Side-chain edits in a minibinder designed against a nucleotidyltransferase

The target is a nucleotidyltransferase from Ignavibacteriota.

Target sequence: MAEIPDNVKNIIEKLISKLEINQIRIDKAILFGSYAEGKYDEWSDIDLALVSKDFSGSRFYDNLKVLDAALDIDSGISPMTYLPDDFTPDNLFVRDILRKGIQIR

Starting binder sequence: FKISSEEFRGLSPPQQKIVQLFRIVEFQADRLTIKLYKLFRRKDLSEEEREKKMREIVEDIGKKFLEDVKKVL

Computed backbone of the complex, before any changes:
Amino acid sequence: MAEIPDNVKNIIEKLISKLEINQIRIDKAILFGSYAEGKYDEWSDIDLALVSKDFSGSRFYDNLKVLDAALDIDSGISPMTYLPDDFTPDNLFVRDILRKGIQIR
Amino acid sequence: FKISSEEFRGLSPPQQKIVQLFRIVEFQADRLTIKLYKLFRRKDLSEEEREKKMREIVEDIGKKFLEDVKKVL
Repeated sequence: MAEIPDNVKNIIEKLISKLEINQIRIDKAILFGSYAEGKYDEWSDIDLALVSKDFSGSRFYDNLKVLDAALDIDSGISPMTYLPDDFTPDNLFVRDILRKGIQIR
Repeated sequence: FKISSEEFRGLSPPQQKIVQLFRIVEFQADRLTIKLYKLFRRKDLSEEEREKKMREIVEDIGKKFLEDVKKVL
């Protein structure tokens, strides 16, 4: 049973709620990186893939917009945004996220 | 850089490898900008601490880039 700290799960759920209040419906939220691999400490970033059809499709813009929302909640969140059409296993990184990640939503 | 799943699957194997290499560059650039943006917003660091963290970020990105390139056959 893969377990993440309750505070990390709570931080992610707060972010999702904040984004949805702002009209960004989150289709998938997947924790990846050190937290998903069990190789984290208290200084580790919370690497979070977010999939939404409501993102603009400019990953730079979408990442920064989400990051501004996240920093009000916790400074450790490192978001990576995707449109559903871009979140497919033919992309090596998406494949790794789908294989190794912990799906929160 | 955008390519549909159908377009990707229609590429030859060496073309698919080049697409994956480009995706590695994009992913690491996104990580770098996120990490640097967070660093630039911190007000609690001395100049020396900021320089050390910047070096750590660049070194981590480089290490991850090499790891990712090895995944492309």

All structures and binding outcomes described here are computed predictions, and none comes from an assay.

The first variant carries Lys71→Arg, in the binder's third helix, and its predicted effect on affinity is beneficial. Lysine forms a salt bridge with target Asp96; arginine keeps it and also rests against target Leu92. The broader guanidinium group may help by offering packing surface along with its charge. This variant becomes the current lead.

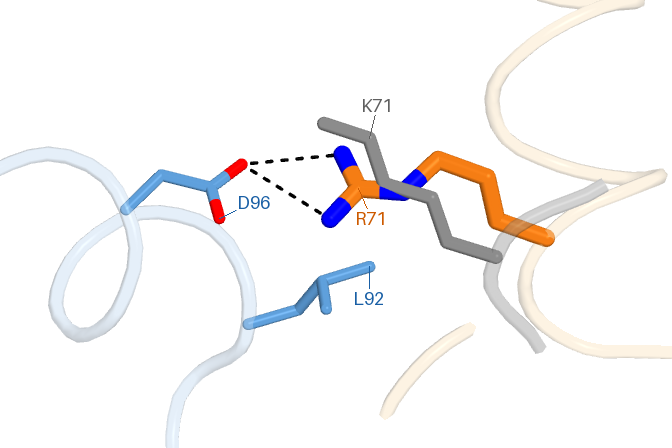
Lys71→Arg beside target Leu92 and Asp96, with the old side chain in gray, the new one in orange and target residues in blue. The close-ups each come from a single predicted structure, whose polar contacts are dashed; the text goes by what most predictions agree on, which may be fewer bonds.

Ile24→Tyr, in the second helix, is predicted to disfavor binding and is not retained. Isoleucine packs against target Phe93, whereas tyrosine only grazes Leu92, Phe93 and Asp96. Binder Asp68 also loses its contact with Phe93, suggesting that the large ring fits poorly here and disturbs neighboring packing.

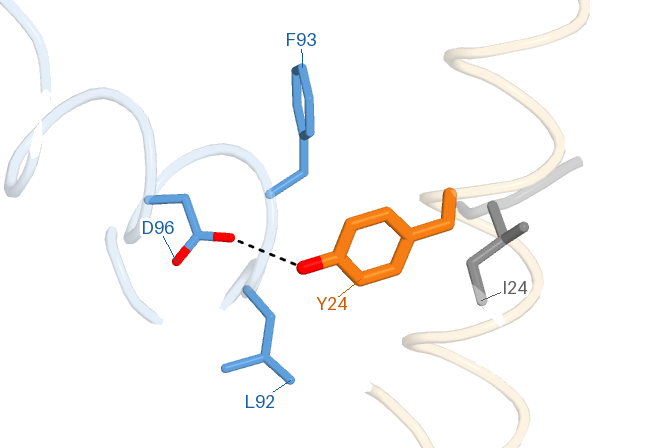
Ile24→Tyr with target Leu92, Phe93 and Asp96.

The variant with Lys2→Arg, in the N-terminal loop, is predicted to outperform the current lead and replaces it. Both side chains form a salt bridge with target Asp86, while elsewhere binder Arg31 gains contact with target Met80. Arginine may engage the carboxylate more favorably, although the contacts do not establish this.

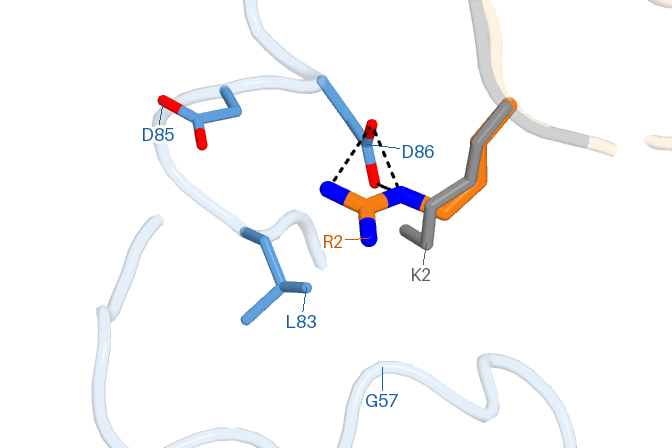
Lys2→Arg with target Gly57, Leu83, Asp85 and Asp86.

For Arg23→Trp, Glu26→Ile, Lys35→Gln and Leu66→Glu together, the expected effect on affinity is beneficial, and all are carried forward. In the second helix, Trp23 gives up arginine's salt bridge and backbone hydrogen bond to target Asp90 and lies against Asp90 and Asn91. Ile26 brushes target Arg59, where glutamate had no stable contact, and Gln35 hydrogen-bonds to target Asp45 in place of a salt bridge. Position 66, in the third helix, stays clear of the target.

The surrounding contacts shift as well. Binder Arg2 gains a hydrogen bond to the target's Gly57 backbone, binder Asp30 gains one to Asn63, and binder Arg9 packs against Asp90, while some packing by binder Phe27, Asp30 and Ile34 is lost. The tryptophan's broad face may compensate for the lost charge pairing, but no single edit can be credited.

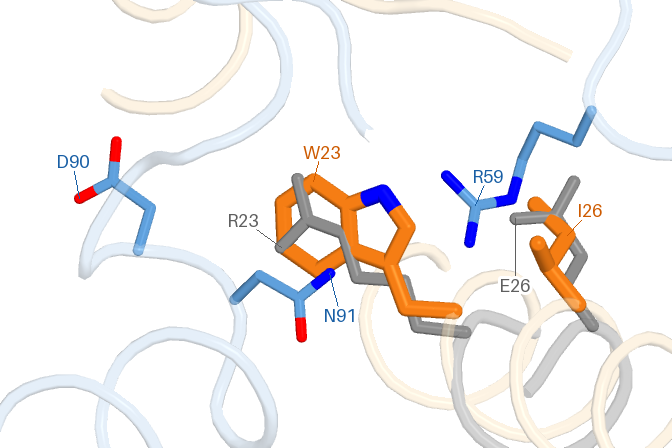
Arg23→Trp and Glu26→Ile with target Arg59, Asp90 and Asn91.

Arg9→Lys, in the first helix, is predicted to have a neutral influence on binding, so the current lead stands. Arginine packs against target Asp90 and forms a salt bridge with it, whereas lysine hardly reaches it. That pairing apparently contributes little, as is common for salt bridges exposed to water.

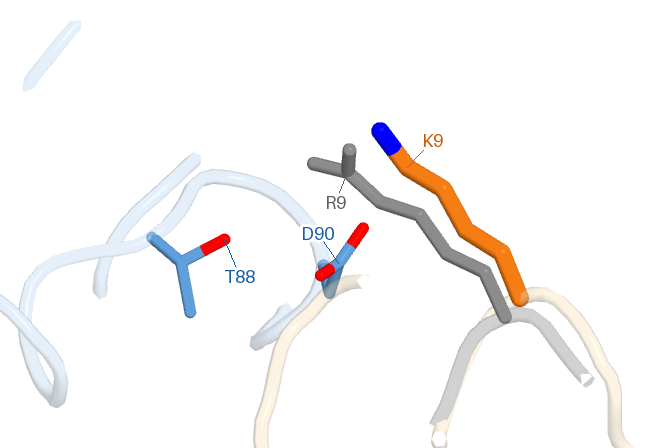
Arg9→Lys with target Thr88 and Asp90.

The set Phe8→Trp, Ile34→Leu, Tyr37→Met and Asp68→Ile is predicted to underperform the current lead by a wide margin and is discarded. Trp8 adds a hydrogen bond to target Asp90, and Ile68 keeps the contact with target Phe93. In the second helix, Leu34 trades target Ser78 for Asn63, while Met37 retains target Leu64 and Leu67 but loses tyrosine's packing on Leu71 and Asp68 and its hydrogen bond to the latter. Binder Lys38 also loses its bond to the target's Ser75 backbone, and Arg9 releases Asp90. Weaker anchoring around positions 34 to 38 is a plausible cause, though the edits are not tested separately.

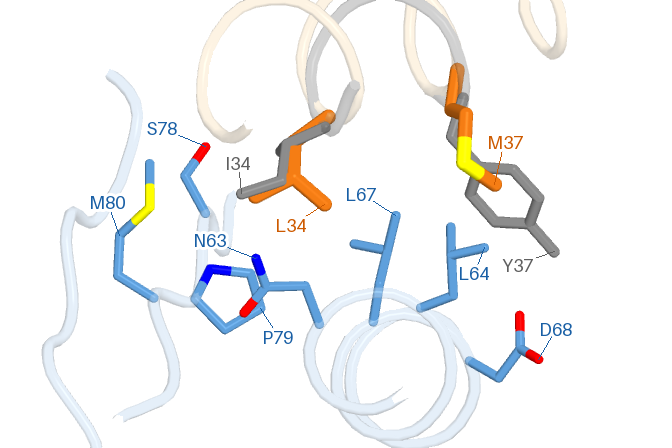
Ile34→Leu and Tyr37→Met with target Asn63, Leu64, Leu67, Asp68, Ser78, Pro79 and Met80.

The predicted effect of Gln20→Asn, in the second helix, is detrimental, and glutamine stays. Both amides hydrogen-bond to the backbone of target Asp90 and Leu92 and pack against Leu92. Binder Arg9 loses its hold on Asp90, but that seemed dispensable earlier, so the contacts leave the result unexplained. The shorter side chain may make the same bonds with poorer geometry.

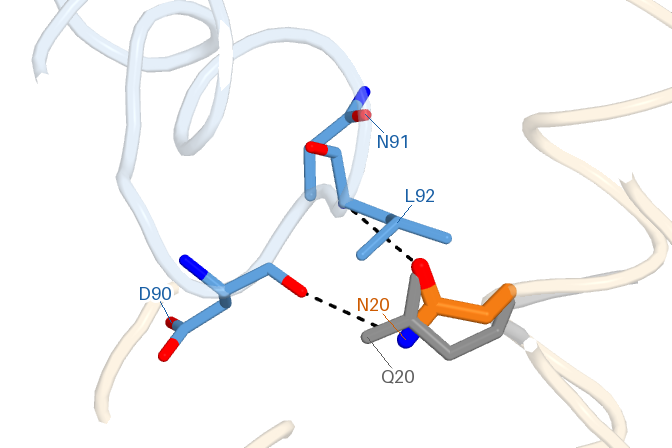
Gln20→Asn with target Asp90, Asn91 and Leu92.

Phe8→Tyr, Arg9→Lys and Lys64→Gly are together predicted to favor binding, and this variant becomes the current lead. Tyr8 lies against target Asp90 as phenylalanine did, Lys9 again makes only marginal contact with it, and position 64, in the third helix, has no lasting target contact before or after. Since Arg9→Lys alone was neutral, the gain presumably involves the other edits, but the contacts do not reveal how.

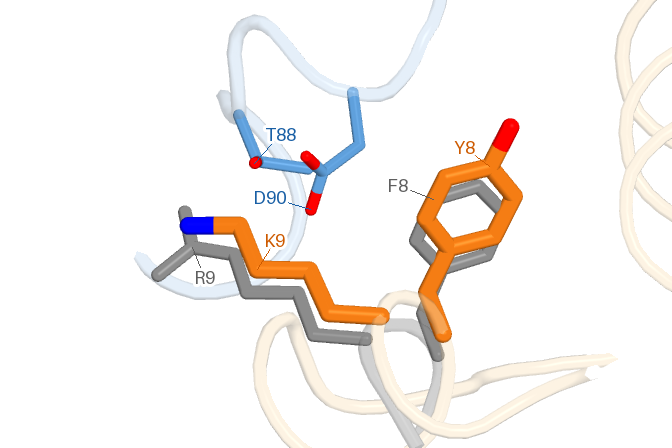
Arg9→Lys and Phe8→Tyr with target Thr88 and Asp90.

The second-helix set Ile24→Val, Phe27→Tyr and Asp30→Ala is predicted to underperform the current lead and is set aside. Val24 still meets target Phe93, and Tyr27 still meets Met80 and Phe93. Ala30 packs against target Phe60 and Met80 but cannot reproduce aspartate's salt bridge to Arg59 or hydrogen bond to Asn63. Despite some new packing nearby, binder Arg2 loosens its contacts with Gly57 and Asp86, and Arg31 leaves Met80. Position 30 shows the clearest chemical change and is therefore a likely contributor.

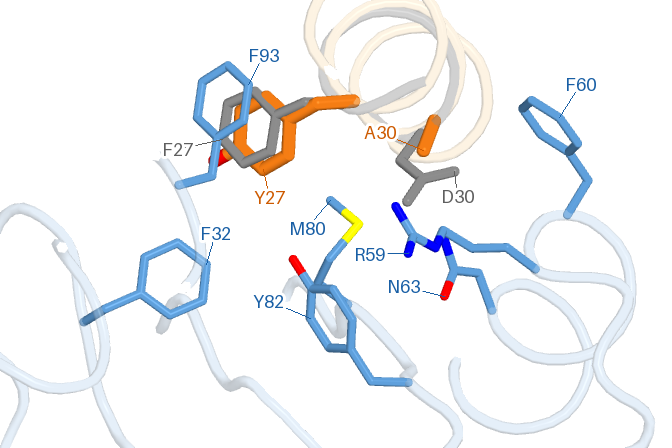
Phe27→Tyr and Asp30→Ala with target Phe32, Arg59, Phe60, Asn63, Met80, Tyr82 and Phe93.

For Trp23→Asn, Thr33→Trp, Ile34→Leu and Arg71→Lys, the expected effect on affinity is strongly detrimental, and none is kept. Asn23 touches target Asn91 but no longer Asp90. Trp33, in the second helix, meets the same target Phe60 and Leu64 as threonine despite its bulk. Leu34 again loses target Ser78, Lys71 makes no stable contact with Asp96, and binder Phe27 leaves Met80. The loss may be cumulative, although Ile34→Leu is now common to two variants with large predicted declines.

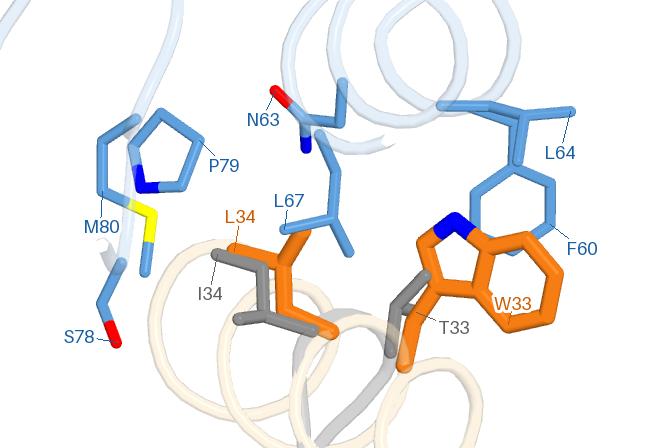
Ile34→Leu and Thr33→Trp with target Phe60, Asn63, Leu64, Leu67, Ser78, Pro79 and Met80.

Lys9→Met, Thr33→Leu, Lys38→Met and Arg71→Val are together predicted to disfavor binding strongly, and the current lead is unchanged. The variant cannot be placed reliably on the target, so only the old contacts can be interpreted. Lys38, in the second helix, pairs with target Asp45, hydrogen-bonds to Ser78 and the backbone of Ser75 and Ile77, and packs against Leu67 and Leu71. Methionine has similar length but lacks the ammonium group those polar contacts need. That is a plausible cause, confounded by the enlargement of Thr33 and the removal of Arg71's salt bridge.

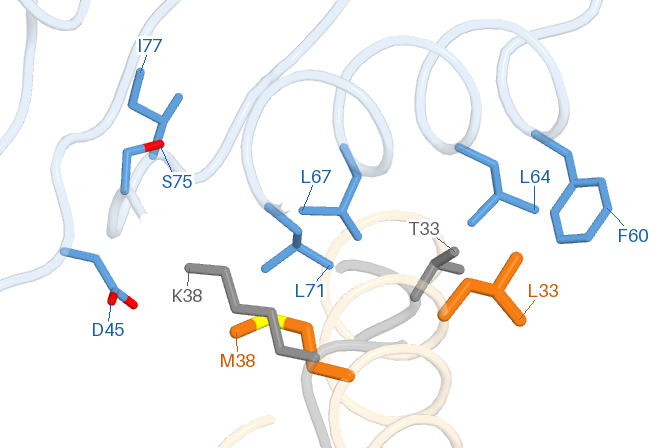
Lys38→Met and Thr33→Leu with target Asp45, Phe60, Leu64, Leu67, Leu71, Ser75 and Ile77.

The set Tyr8→Met, Asp30→Leu and Thr33→Ile is predicted to fall far below the current lead and is dropped. Its binding mode is likewise uncertain. The edits remove the ring lying against target Asp90, the carboxylate engaging Arg59 and Asn63, and the small side chain beside Phe60 and Leu64. Every enlargement of binder Thr33 has accompanied a large predicted loss, which hints at limited room, although none was made alone.

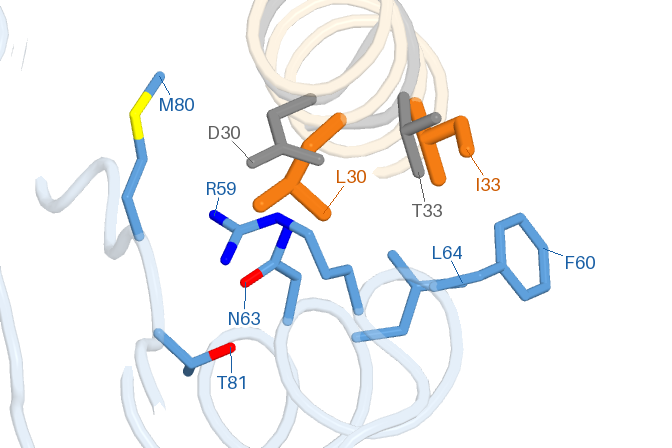
Asp30→Leu and Thr33→Ile, with the variant laid onto the earlier design's pose, beside target Arg59, Phe60, Asn63, Leu64, Met80 and Thr81.

Made alone, Asp30→Ala has a detrimental predicted effect on affinity and is not adopted. Alanine again exchanges the bonds to target Arg59 and Asn63 for packing against Phe60 and Met80. Binder Ala29 gains Phe60 and Ile34 gains Pro79, but Ile34 loses Leu67, and both it and Arg31 lose Met80. A methyl group seems too small to compensate for the polar contacts, and this edit could account for the earlier decline in the set that contained it.

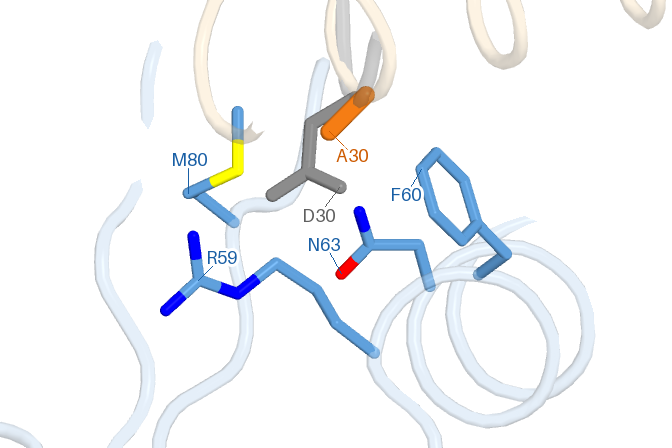
Asp30→Ala with target Arg59, Phe60, Asn63 and Met80.

Phe27→Val, Asp30→Leu, Arg41→Lys and Arg71→Glu are together predicted to have a neutral influence on binding, and the current lead is retained. Val27 preserves contact with target Met80 and Phe93, while Leu30 spreads across Arg59, Phe60, Asn63 and Met80. Lys41, in the second helix, loses arginine's salt bridge to target Asp68 and only skims Leu71, and Glu71 brings a like charge close to target Asp96. Binder Arg2, Ile24 and Ile34 also lose some packing. Leucine's wider coverage may offset these costs in a way alanine's cannot. Evidently the salt bridges at positions 30, 41 and 71 are not indispensable in this combination.

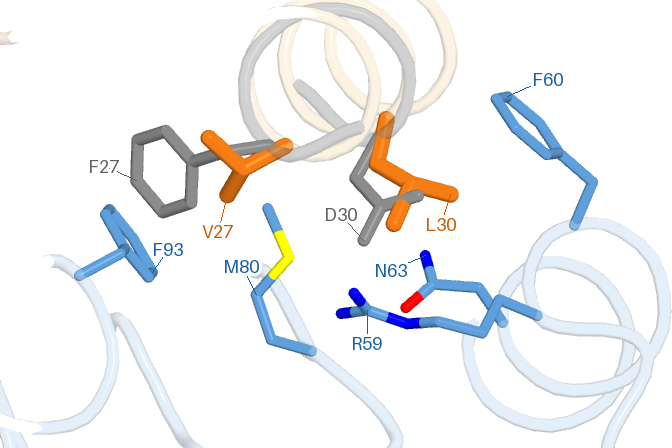
Asp30→Leu and Phe27→Val with target Arg59, Phe60, Asn63, Met80 and Phe93.

The variant with Ile24→Leu is predicted to match the current lead and does not replace it. Leucine packs against target Phe93 as isoleucine does, although binder Ile34 loses contact with Met80. Set beside the tyrosine result, this suggests that the site suits a medium aliphatic side chain, whatever its branching.

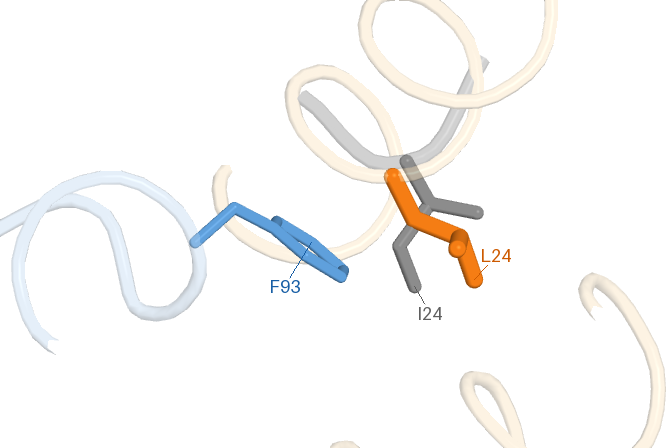
Ile24→Leu with target Phe93.

From Lys9→Leu, no effect on affinity is expected, and lysine remains. Both residues make only glancing contact with target Asp90, and binder Arg31's departure from Met80 carries no evident cost. Position 9 appears to need no charge.

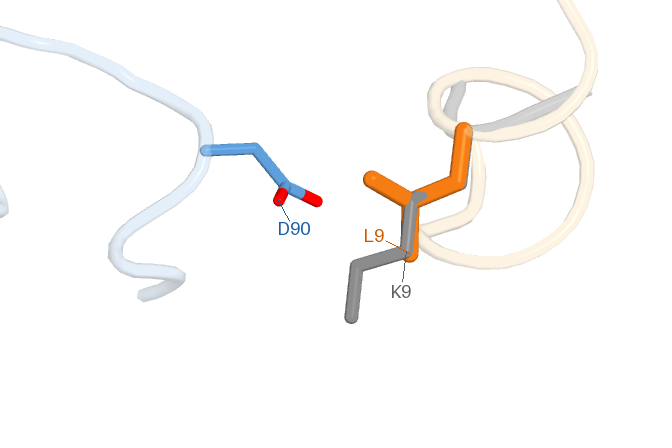
Lys9→Leu with target Asp90.

The best design overall is the lead established by the eighth variant, which carries Lys2→Arg, Phe8→Tyr, Arg9→Lys, Arg23→Trp, Glu26→Ile, Lys35→Gln, Lys64→Gly, Leu66→Glu and Lys71→Arg. It is predicted to bind far better than the starting design, with a confidently modelled interface.

Final binder sequence: FRISSEEYKGLSPPQQKIVQLFWIVIFQADRLTIQLYKLFRRKDLSEEEREKKMREIVEDIGKGFEEDVKRVL

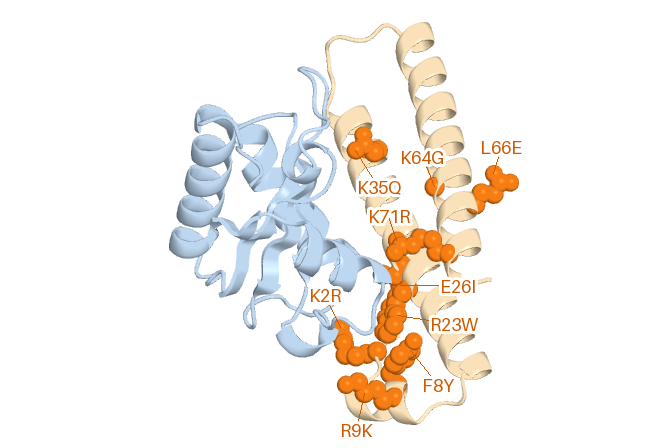
The whole final complex, with the target in pale blue, the binder in pale orange and side chains that differ from the start as orange spheres.

Against this target, the predictions favor an interface carried by the binder's second helix. Single edits support glutamine over asparagine at position 20, reaching the target's Asp90 and Leu92 backbone, and isoleucine or leucine at 24, against Phe93. At 30 they support aspartate facing Arg59 and Asn63, though leucine is tolerated in one combination. Combined edits suggest, less firmly, keeping Trp23 over target Asp90 and Asn91, a hydrophobic residue at 27 against Met80 and Phe93, and the small Thr33 beside Phe60 and Leu64. They also point to Ile34, Tyr37 and Lys38, which pair packing around target Leu67 with polar bonds to Asp68, Asp45 and the segment from Ser75 to Ser78.

At the periphery, the predictions favor arginine over lysine at binder positions 2 and 71, facing target Asp86 and Asp96, while position 9 is permissive. They argue against tyrosine at 24 and alanine at 30 and, with the caution owed to combined edits, against enlarging Thr33, placing leucine at 34 or removing the polar groups of Tyr37 and Lys38.